Researcher: The target is a TerB family tellurite resistance protein from Flavobacteriaceae: MSTEEKLSALSQLIAFAKTGKAIKSVEYDFLLLIANQIGVSKNEFDELLNNPVPHINLQTESERIVQFHRLLLLMNVDKEIESSELERIHQLGLKMGLNIQAIDKTLEIMHQFKNNNIPPEVLLNIFKTYYN

The starting minibinder is: MEEEEREEEFERDLEYLLRIARNDRAFARELERLRRMDPEDRKERMRFIQEIMRELEGRDDERSFEILQLLYRFLYGLARWAAEEEEQ

Modelled complex:
């Protein structure tokens, strides 16, 4: 990911966490761990909290699926899932250009796994099934 | 020589992580082990996890994808669990 793509991806996660509520402590900590992992400093991350950047779609489908997985984990980090969060994550998946049937299948079956935490192999196989 | 040993150790680590990525019970067991670790040992384990994630970033093969996603699940679990401990 380019610097611009990293900031855009992180800004998307922040916006998702902020919708209708202040960011919870556990969400902030998880987002900061992601920021550090992709090479965004704490100062840059704190700047993004108040100054979001425009959406830039990631270049590869693999990068987009990883970003979708980050959104799924973020949604589940506080153990409360609202119906509005499910709708928003669906819209974000579509905006990223992910296959609608793969998104639907992911959201349908994640409840079969502890804490709605889909194993990576399952997620990969869903997207491979609908790639064609 | 040291490079070769480090590469072999890294490959063994990746094979181990891949088995965990493909077995949800193994993942749950490893997360519970992290929960029981002394706080300093957990910090060291987290640094190790982030180093592996940096090595895997940008690779496009299925093994790297699965392991990277598993490691994000570990980061999630650690963040969630730290928040639970603060409330107790």
């Amino acid at each position: 990911m380019s610097t611009e793509e990293k900031l855009s991806a992180l800004s998307q996660l922040i916006a998702f966490a902020k919708t209708g509520k202040a960011i919870k402590s556990v969400e902030y900590d998880f987002l900061l761990l992601i920021a550090n992992q992709i090479g965004v400093s704490k100062n840059e991350f704190d700047e993004l909290l108040n100054n979001p950047v425009p959406h830039i779609n990631l270049q590869t489908e693999s990068e987009r699926i990883v970003q979708f997985h980050r959104l799924l984990l973020l949604m589940n980090v506080d153990k409360e899932i609202e119906s509005s969060e499910l709708e928003r994550i669906h819209q974000l998946g579509l905006k990223m250009g992910l296959n609608i049937q793969a998104i639907d299948k992911t959201l349908e079956i994640m409840h079969q796994f502890k804490n709605n935490n889909i194993p990576p192999e399952v997620l990969l196989n869903i997207f491979k099934t609908y790639y064609n | 020589m040291e490079e070769e040993e480090r590469e072999e150790e890294f490959e063994r680590d990746l094979e181990y992580l891949l088995r965990i990525a493909r077995n949800d019970r193994a993942f749950a067991r490893e997360l519970e082990r992290l929960r029981r670790m002394d706080p300093e040992d957990r910090k060291e384990r987290m640094r190790f996890i982030q180093e592996i994630m940096r090595e895997l970033e940008g690779r496009d093969d299925e093994r790297s994808f699965e392991i990277l996603q598993l490691l994000y699940r570990f980061l999630y679990g650690l963040a969630r669990w730290a928040a639970e401990e603060e409330e107790q």

Modeller: All structures and binding outcomes here are computed, and none is measured.

Researcher: M53Y/F65M: good idea or bad idea for binding?

Modeller: Bad idea; predicted binding drops. The binder's Met53, in helix 3, rests against target Gln37, while Phe65, in helix 4, covers the target's hydrophobic Ile65, Val66 and Leu124. The variant has no reliable docking position, and the two replacements can't be judged separately.

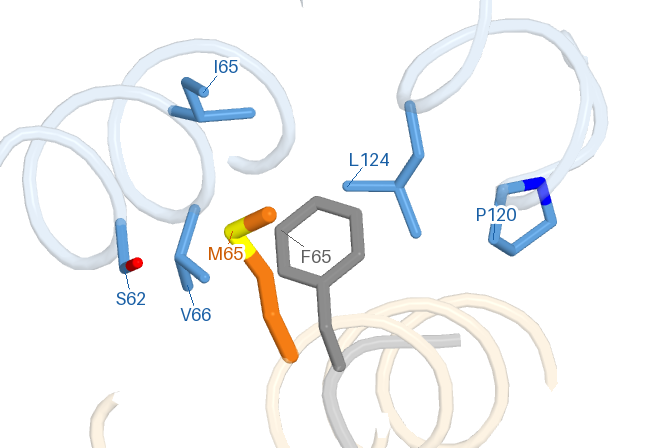
F65M near target Ile65, Val66 and Leu124, with the old side chain gray, the new one orange and target residues blue. Dashes in these pictures mark polar contacts in a single prediction; the text goes by what most predictions agree on, which may be fewer bonds.

Researcher: Which way does affinity move with E57R/E66M?

Modeller: Downward, in the prediction. The binder's loop residue Glu57 only grazes target Gln37 and Arg70, and Glu66 in helix 4 lies against target Pro120 and Glu121. Methionine would remove a repulsion with Glu121, while arginine might introduce one with Arg70, but the pose is too uncertain to tell.

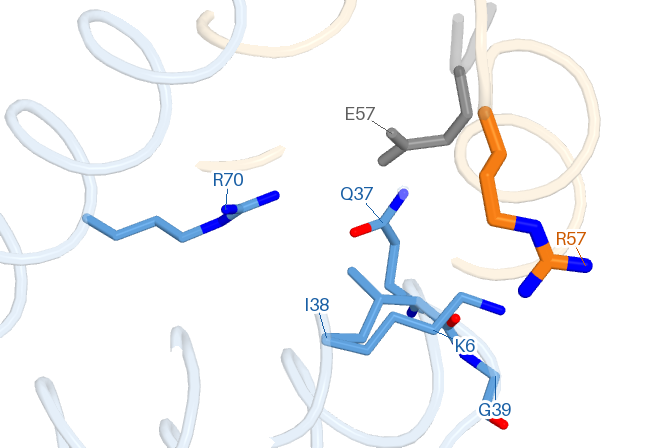
E57R with target Lys6, Gln37, Ile38 and Arg70.

Researcher: Say whether E66V/R73V raises binding.

Modeller: It doesn't; it lowers computed binding, with no dependable pose. The binder's Arg73, in helix 4, contacts target His69 and Pro120 and hydrogen-bonds to Asn117. Valine's side chain can't form that bond, which may outweigh relieving the repulsion at Glu66, though neither replacement is isolated.

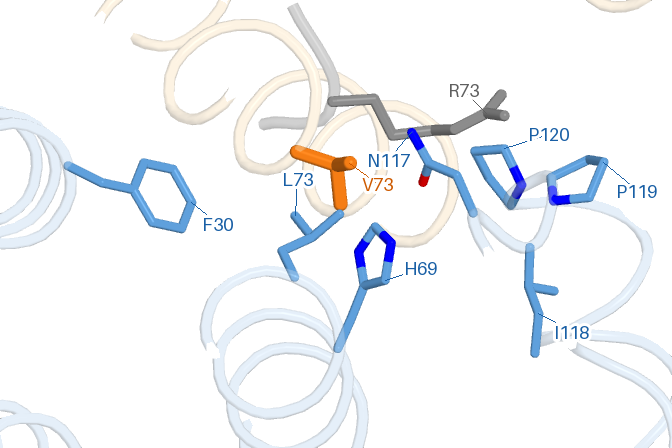
R73V laid onto the earlier design's pose, with target His69, Asn117 and Pro120.

Researcher: Would the R22Y variant lose grip on the target?

Modeller: Yes, its modelled grip loosens, and its placement becomes doubtful. Arg22 in binder helix 1 lies against target Glu121. Tyrosine may suit that acidic neighbour less well than a positive side chain does.

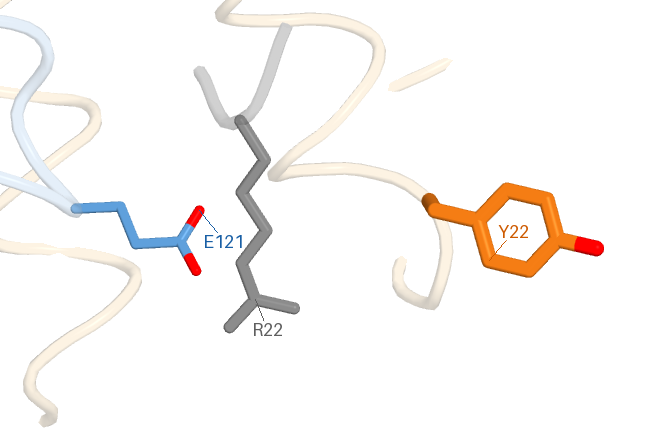
R22Y laid onto the earlier design's pose, with target Glu121.

Researcher: Is complex formation favoured or disfavoured by L75A?

Modeller: Strongly favoured, by prediction. Leu75 in binder helix 4 only skims target Phe30 and Leu33, whereas alanine nestles against Leu33. The binder's Gln50 and Met53 now reach Leu33 too, and its Glu5 gains a salt bridge to target Lys114. Binder Glu62 and Phe65 leave target Leu124, and Phe65 also leaves target Ile65. The smaller side chain seems to let the helices settle around Leu33. This becomes the best design so far.

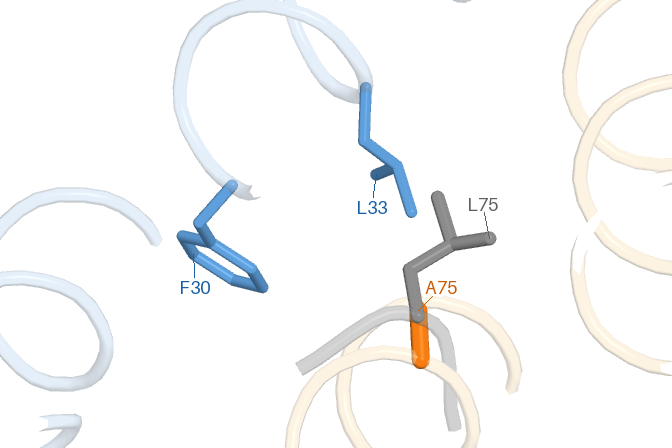
L75A with target Phe30 and Leu33.

Researcher: Claim: adding Y76K gives a better binder than the best design so far. Agree or disagree?

Modeller: Disagree; it is predicted to bind far worse, without a trustworthy pose. Tyr76 in binder helix 4 lies among target Phe30, Leu73, Val77 and Asn117, and hydrogen-bonds to the backbones of Asn76 and Asn115. In this design, lysine may be unable to stand in for that ring and its bonds.

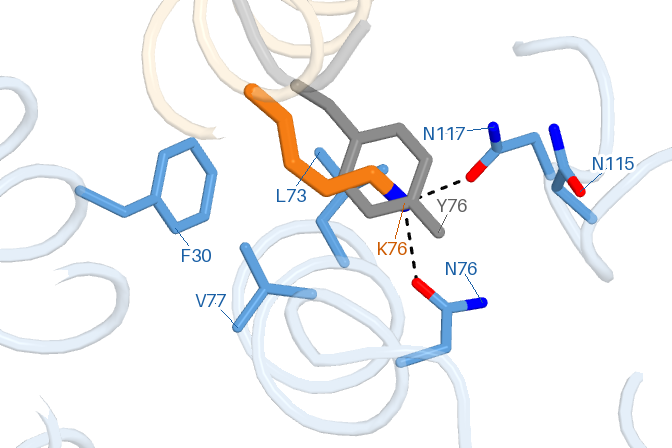
Y76K with target Phe30, Leu73, Asn76, Val77 and Asn115.

Researcher: Is M53V a good or bad idea?

Modeller: A bad one; expected binding falls sharply and no convincing complex emerges. The binder's Met53 spans target Leu33 and Gln37. Valine is probably too short for that, and its branching is less suited to a helix.

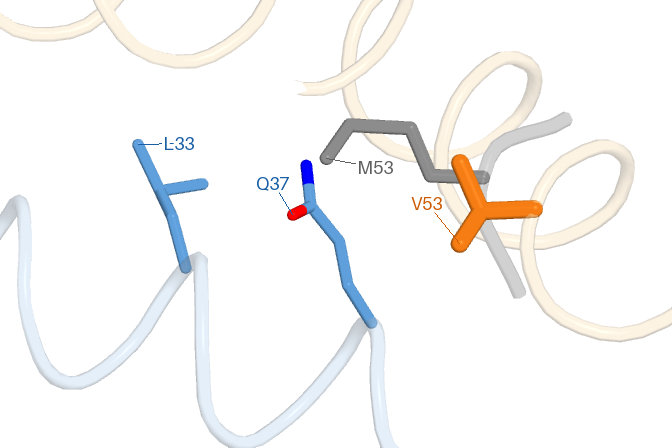
M53V with target Leu33 and Gln37.

Researcher: Where does affinity go with L68R/R73Q?

Modeller: Far downward in the model, with the docking unresolved. In binder helix 4, Leu68 leans on target Gln37, and Arg73 touches Pro119 and hydrogen-bonds to both the side chain and backbone of Asn117. The variant puts charge into a nonpolar position and shortens a hydrogen-bond donor. Either could be responsible.

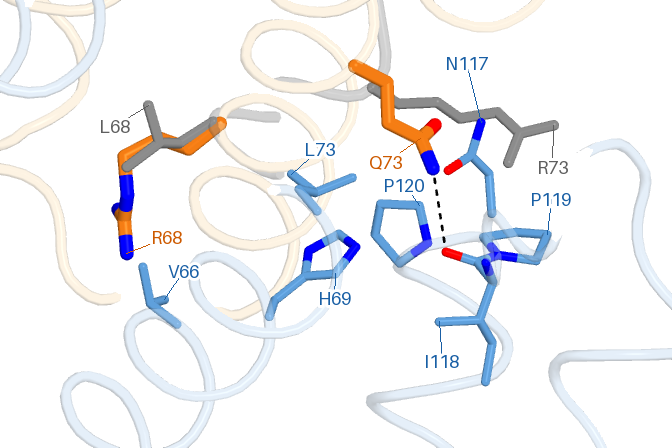
L68R/R73Q with target Val66, His69, Asn117 and Pro119.

Researcher: Does Q50Y/Q69H raise binding?

Modeller: It doesn't; it greatly lowers predicted binding. Gln50 in binder helix 3 meets target Leu33, and Gln69 in helix 4 fits among target Val66, His69 and Pro120. Rigid rings may fit less easily than flexible glutamines, but there is no credible pose to show which one matters.

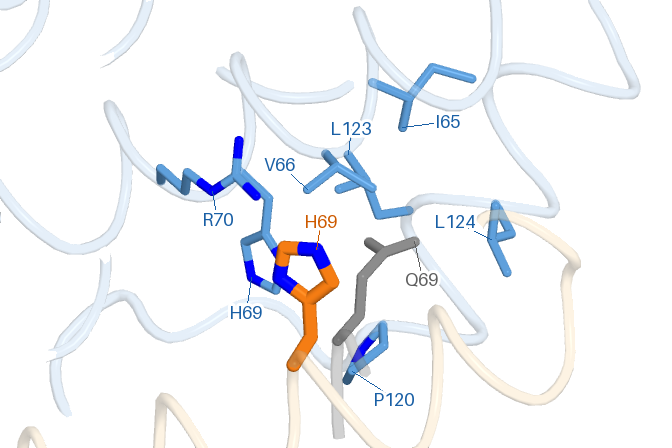
Q69H with target Val66, His69 and Pro120.

Researcher: Would F65G/A79I loosen the grip?

Modeller: No, the computed grip tightens greatly. In binder helix 4, glycine gives up most of Phe65's contact with target Ser62, Glu63 and Val66. Further along, Ala79 only brushes the target, while isoleucine sits against Asp29 and Phe30.

Elsewhere, binder Tyr16 reaches target Glu121, Asp60 reaches target Thr60, and Met53 gains a backbone hydrogen bond with target Gln37. Binder Tyr76 and Arg80 lose their bonds to the backbones of target Asn115 and Asn76, respectively. Less bulk at one end and more at the other may seat the helix better, though the credit belongs to the pair. This is now the best design so far.

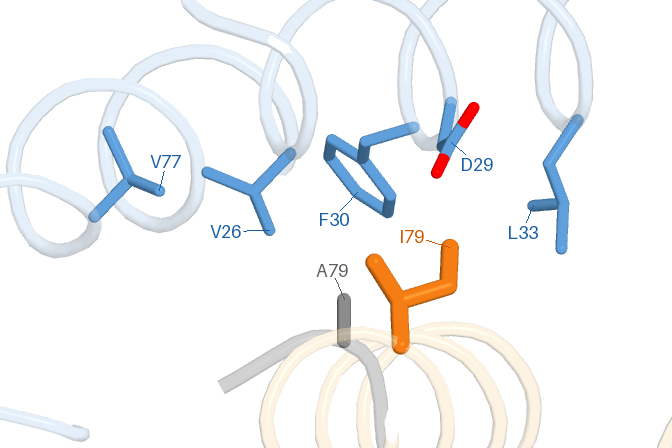
A79I with target Val26, Asp29 and Phe30.

Researcher: Does L68A favour or disfavour the complex?

Modeller: It heavily disfavours it in the prediction, leaving no settled pose. The binder's Leu68 lies against target Gln37. Alanine probably falls short of it, and may also support the binder's own fold less well.

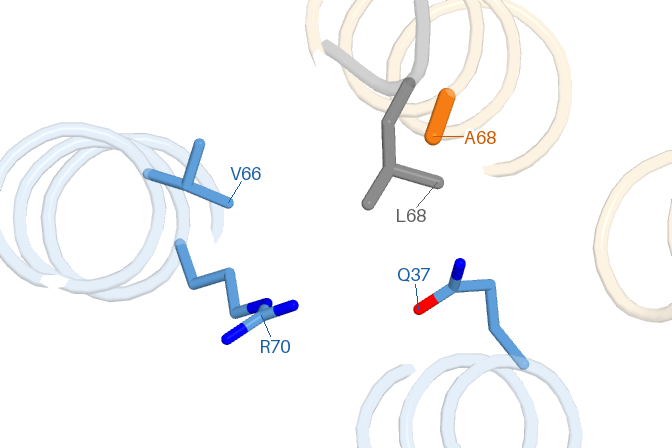
L68A with target Gln37, Val66 and Arg70.

Researcher: Claim: Q50H beats the best design so far. Agree?

Modeller: Disagree; modelled binding is worse. Histidine touches target Leu33 just as Gln50 does, but the binder's Met46 loses its contact with Leu33. The ring may disturb the fit of helix 3.

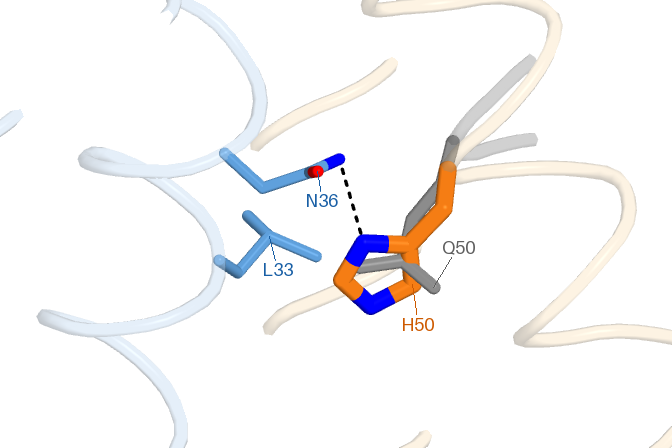
Q50H with target Leu33 and Asn36.

Researcher: E66L/Y76K: good idea or bad?

Modeller: Bad; predicted binding drops steeply and the pose shifts. Binder Glu66 contacts target Leu124, but its replacement leucine ends up at Phe30. Tyr76 touches target Phe30, Leu73 and Val77, whereas lysine finds no stable partner. Binder Tyr16, Gln50 and Asp60 lose contacts too. The exposed leucine may draw the binder toward a different hydrophobic patch.

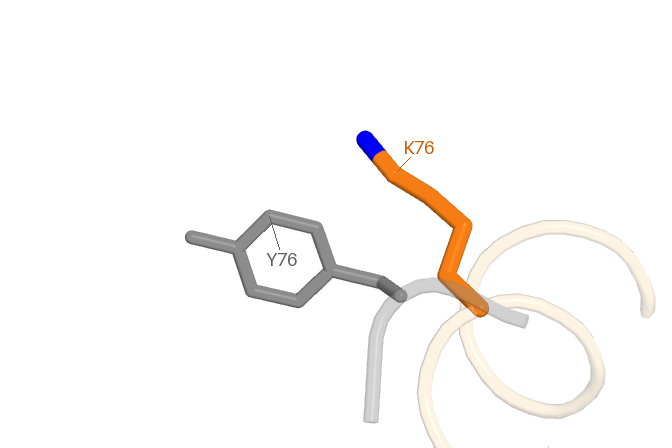
Y76K with the old binder laid onto the new pose and no target residue close enough to draw.

Researcher: Which way does affinity move with Y76K alone, on the best design so far?

Modeller: Nowhere; it stays about level in the prediction. Lysine's long hydrocarbon stem keeps the contacts with target Phe30, Leu73 and Val77. Hydrogen bonds to Asn76 and the Leu73 backbone replace the one to the Val77 backbone. Binder Gln50 loses target Leu33, and Arg73 loses a bond to target Asn117.

So the previous drop points to E66L or the combination. Lysine's cost before F65G/A79I may reflect the bond Tyr76 then made to Asn115, so its effect appears to depend on the surrounding design. Tyr76 is retained.

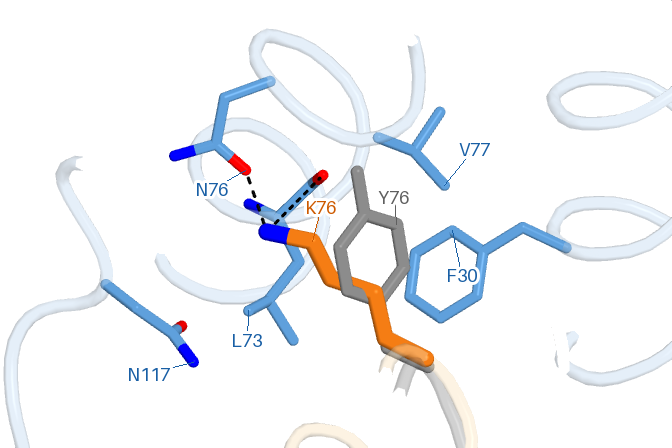
Y76K with target Phe30, Leu73, Asn76 and Val77.

Researcher: Say whether L70A/A75L raises binding.

Modeller: It doesn't; computed binding falls a long way, and the pose is unreliable. Binder Leu70, in helix 4, rests on target Pro120, and Ala75 on Leu33. Restoring Leu75 undoes an earlier gain, probably by crowding Leu33, so the cost of shortening Leu70 is unclear.

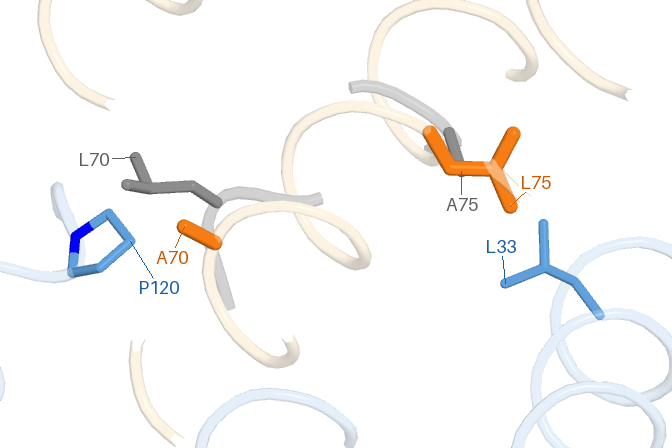
L70A/A75L laid onto the earlier design's pose, with target Leu33 and Pro120.

Researcher: Would E5D/E57Q lose grip?

Modeller: No, the expected grip stays about the same. In binder helix 1, aspartate preserves Glu5's salt bridge to target Lys114. At binder position 57, glutamine trades a salt bridge with target Lys6 and contact with Ile38 for hydrogen bonds to the Asn36 and Gln37 backbones. Binder Arg80 also regains its bond to the target's Asn76 backbone. These exchanges seem to balance, and the variant isn't kept.

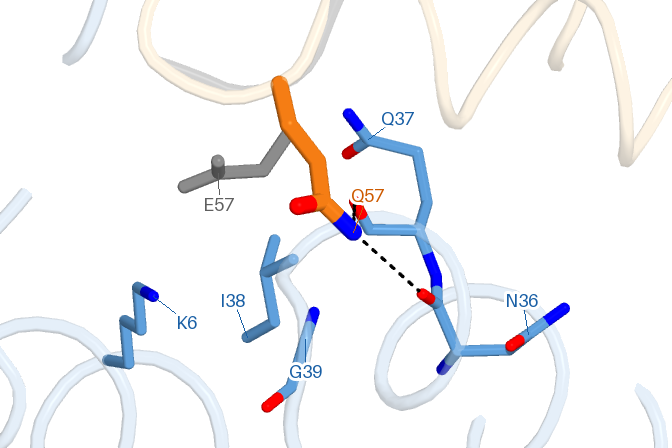
E57Q with target Lys6, Asn36, Gln37 and Ile38.

Researcher: Which design is best overall?

Modeller: The one carrying F65G/L75A/A79I, with a confidently modelled interface and far better predicted binding than the start: MEEEEREEEFERDLEYLLRIARNDRAFARELERLRRMDPEDRKERMRFIQEIMRELEGRDDERSGEILQLLYRFAYGLIRWAAEEEEQ

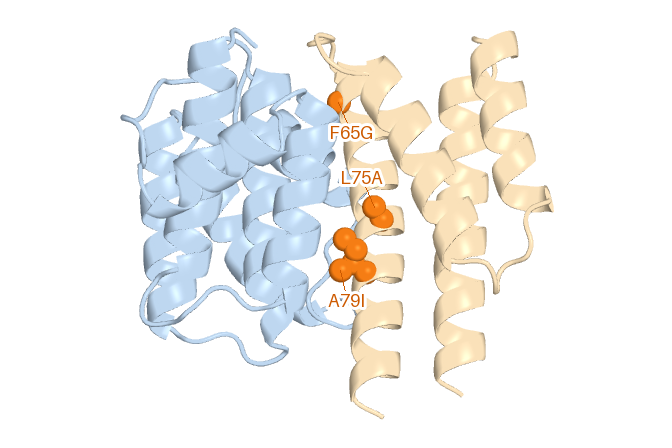
The final complex, with the target pale blue, the binder pale orange and the side chains that differ from the start as orange spheres.

Researcher: What does this target want from a binder?

Modeller: The predictions favour a close fit of helices 3 and 4 around target Phe30, Leu33 and Gln37. On the binder, that means a small Ala75, longer nonpolar side chains at Met53 and Leu68, flexible Gln50, and Ile79 together with Gly65. Position 76 needs reach toward target Phe30, Leu73 and Val77, which tyrosine supplies and lysine can in the final setting.

Binder Tyr72 hydrogen-bonds to target Gln37 and Arg70, though it is never varied. Gln69, Leu70 and Arg73 meet the target around Pro120, with Arg73 bonding to Asn117, but they are only replaced in pairs with other residues. At the rim, acidic binder residues 5, 57 and 62 pair with target lysines, and E5D/E57Q is tolerated.

The predictions argue against bulk at binder position 75, shortening 53 or 68, and a ring at 50. Nonpolar replacements at 66 also accompany weaker predicted binding each time, though always alongside another change.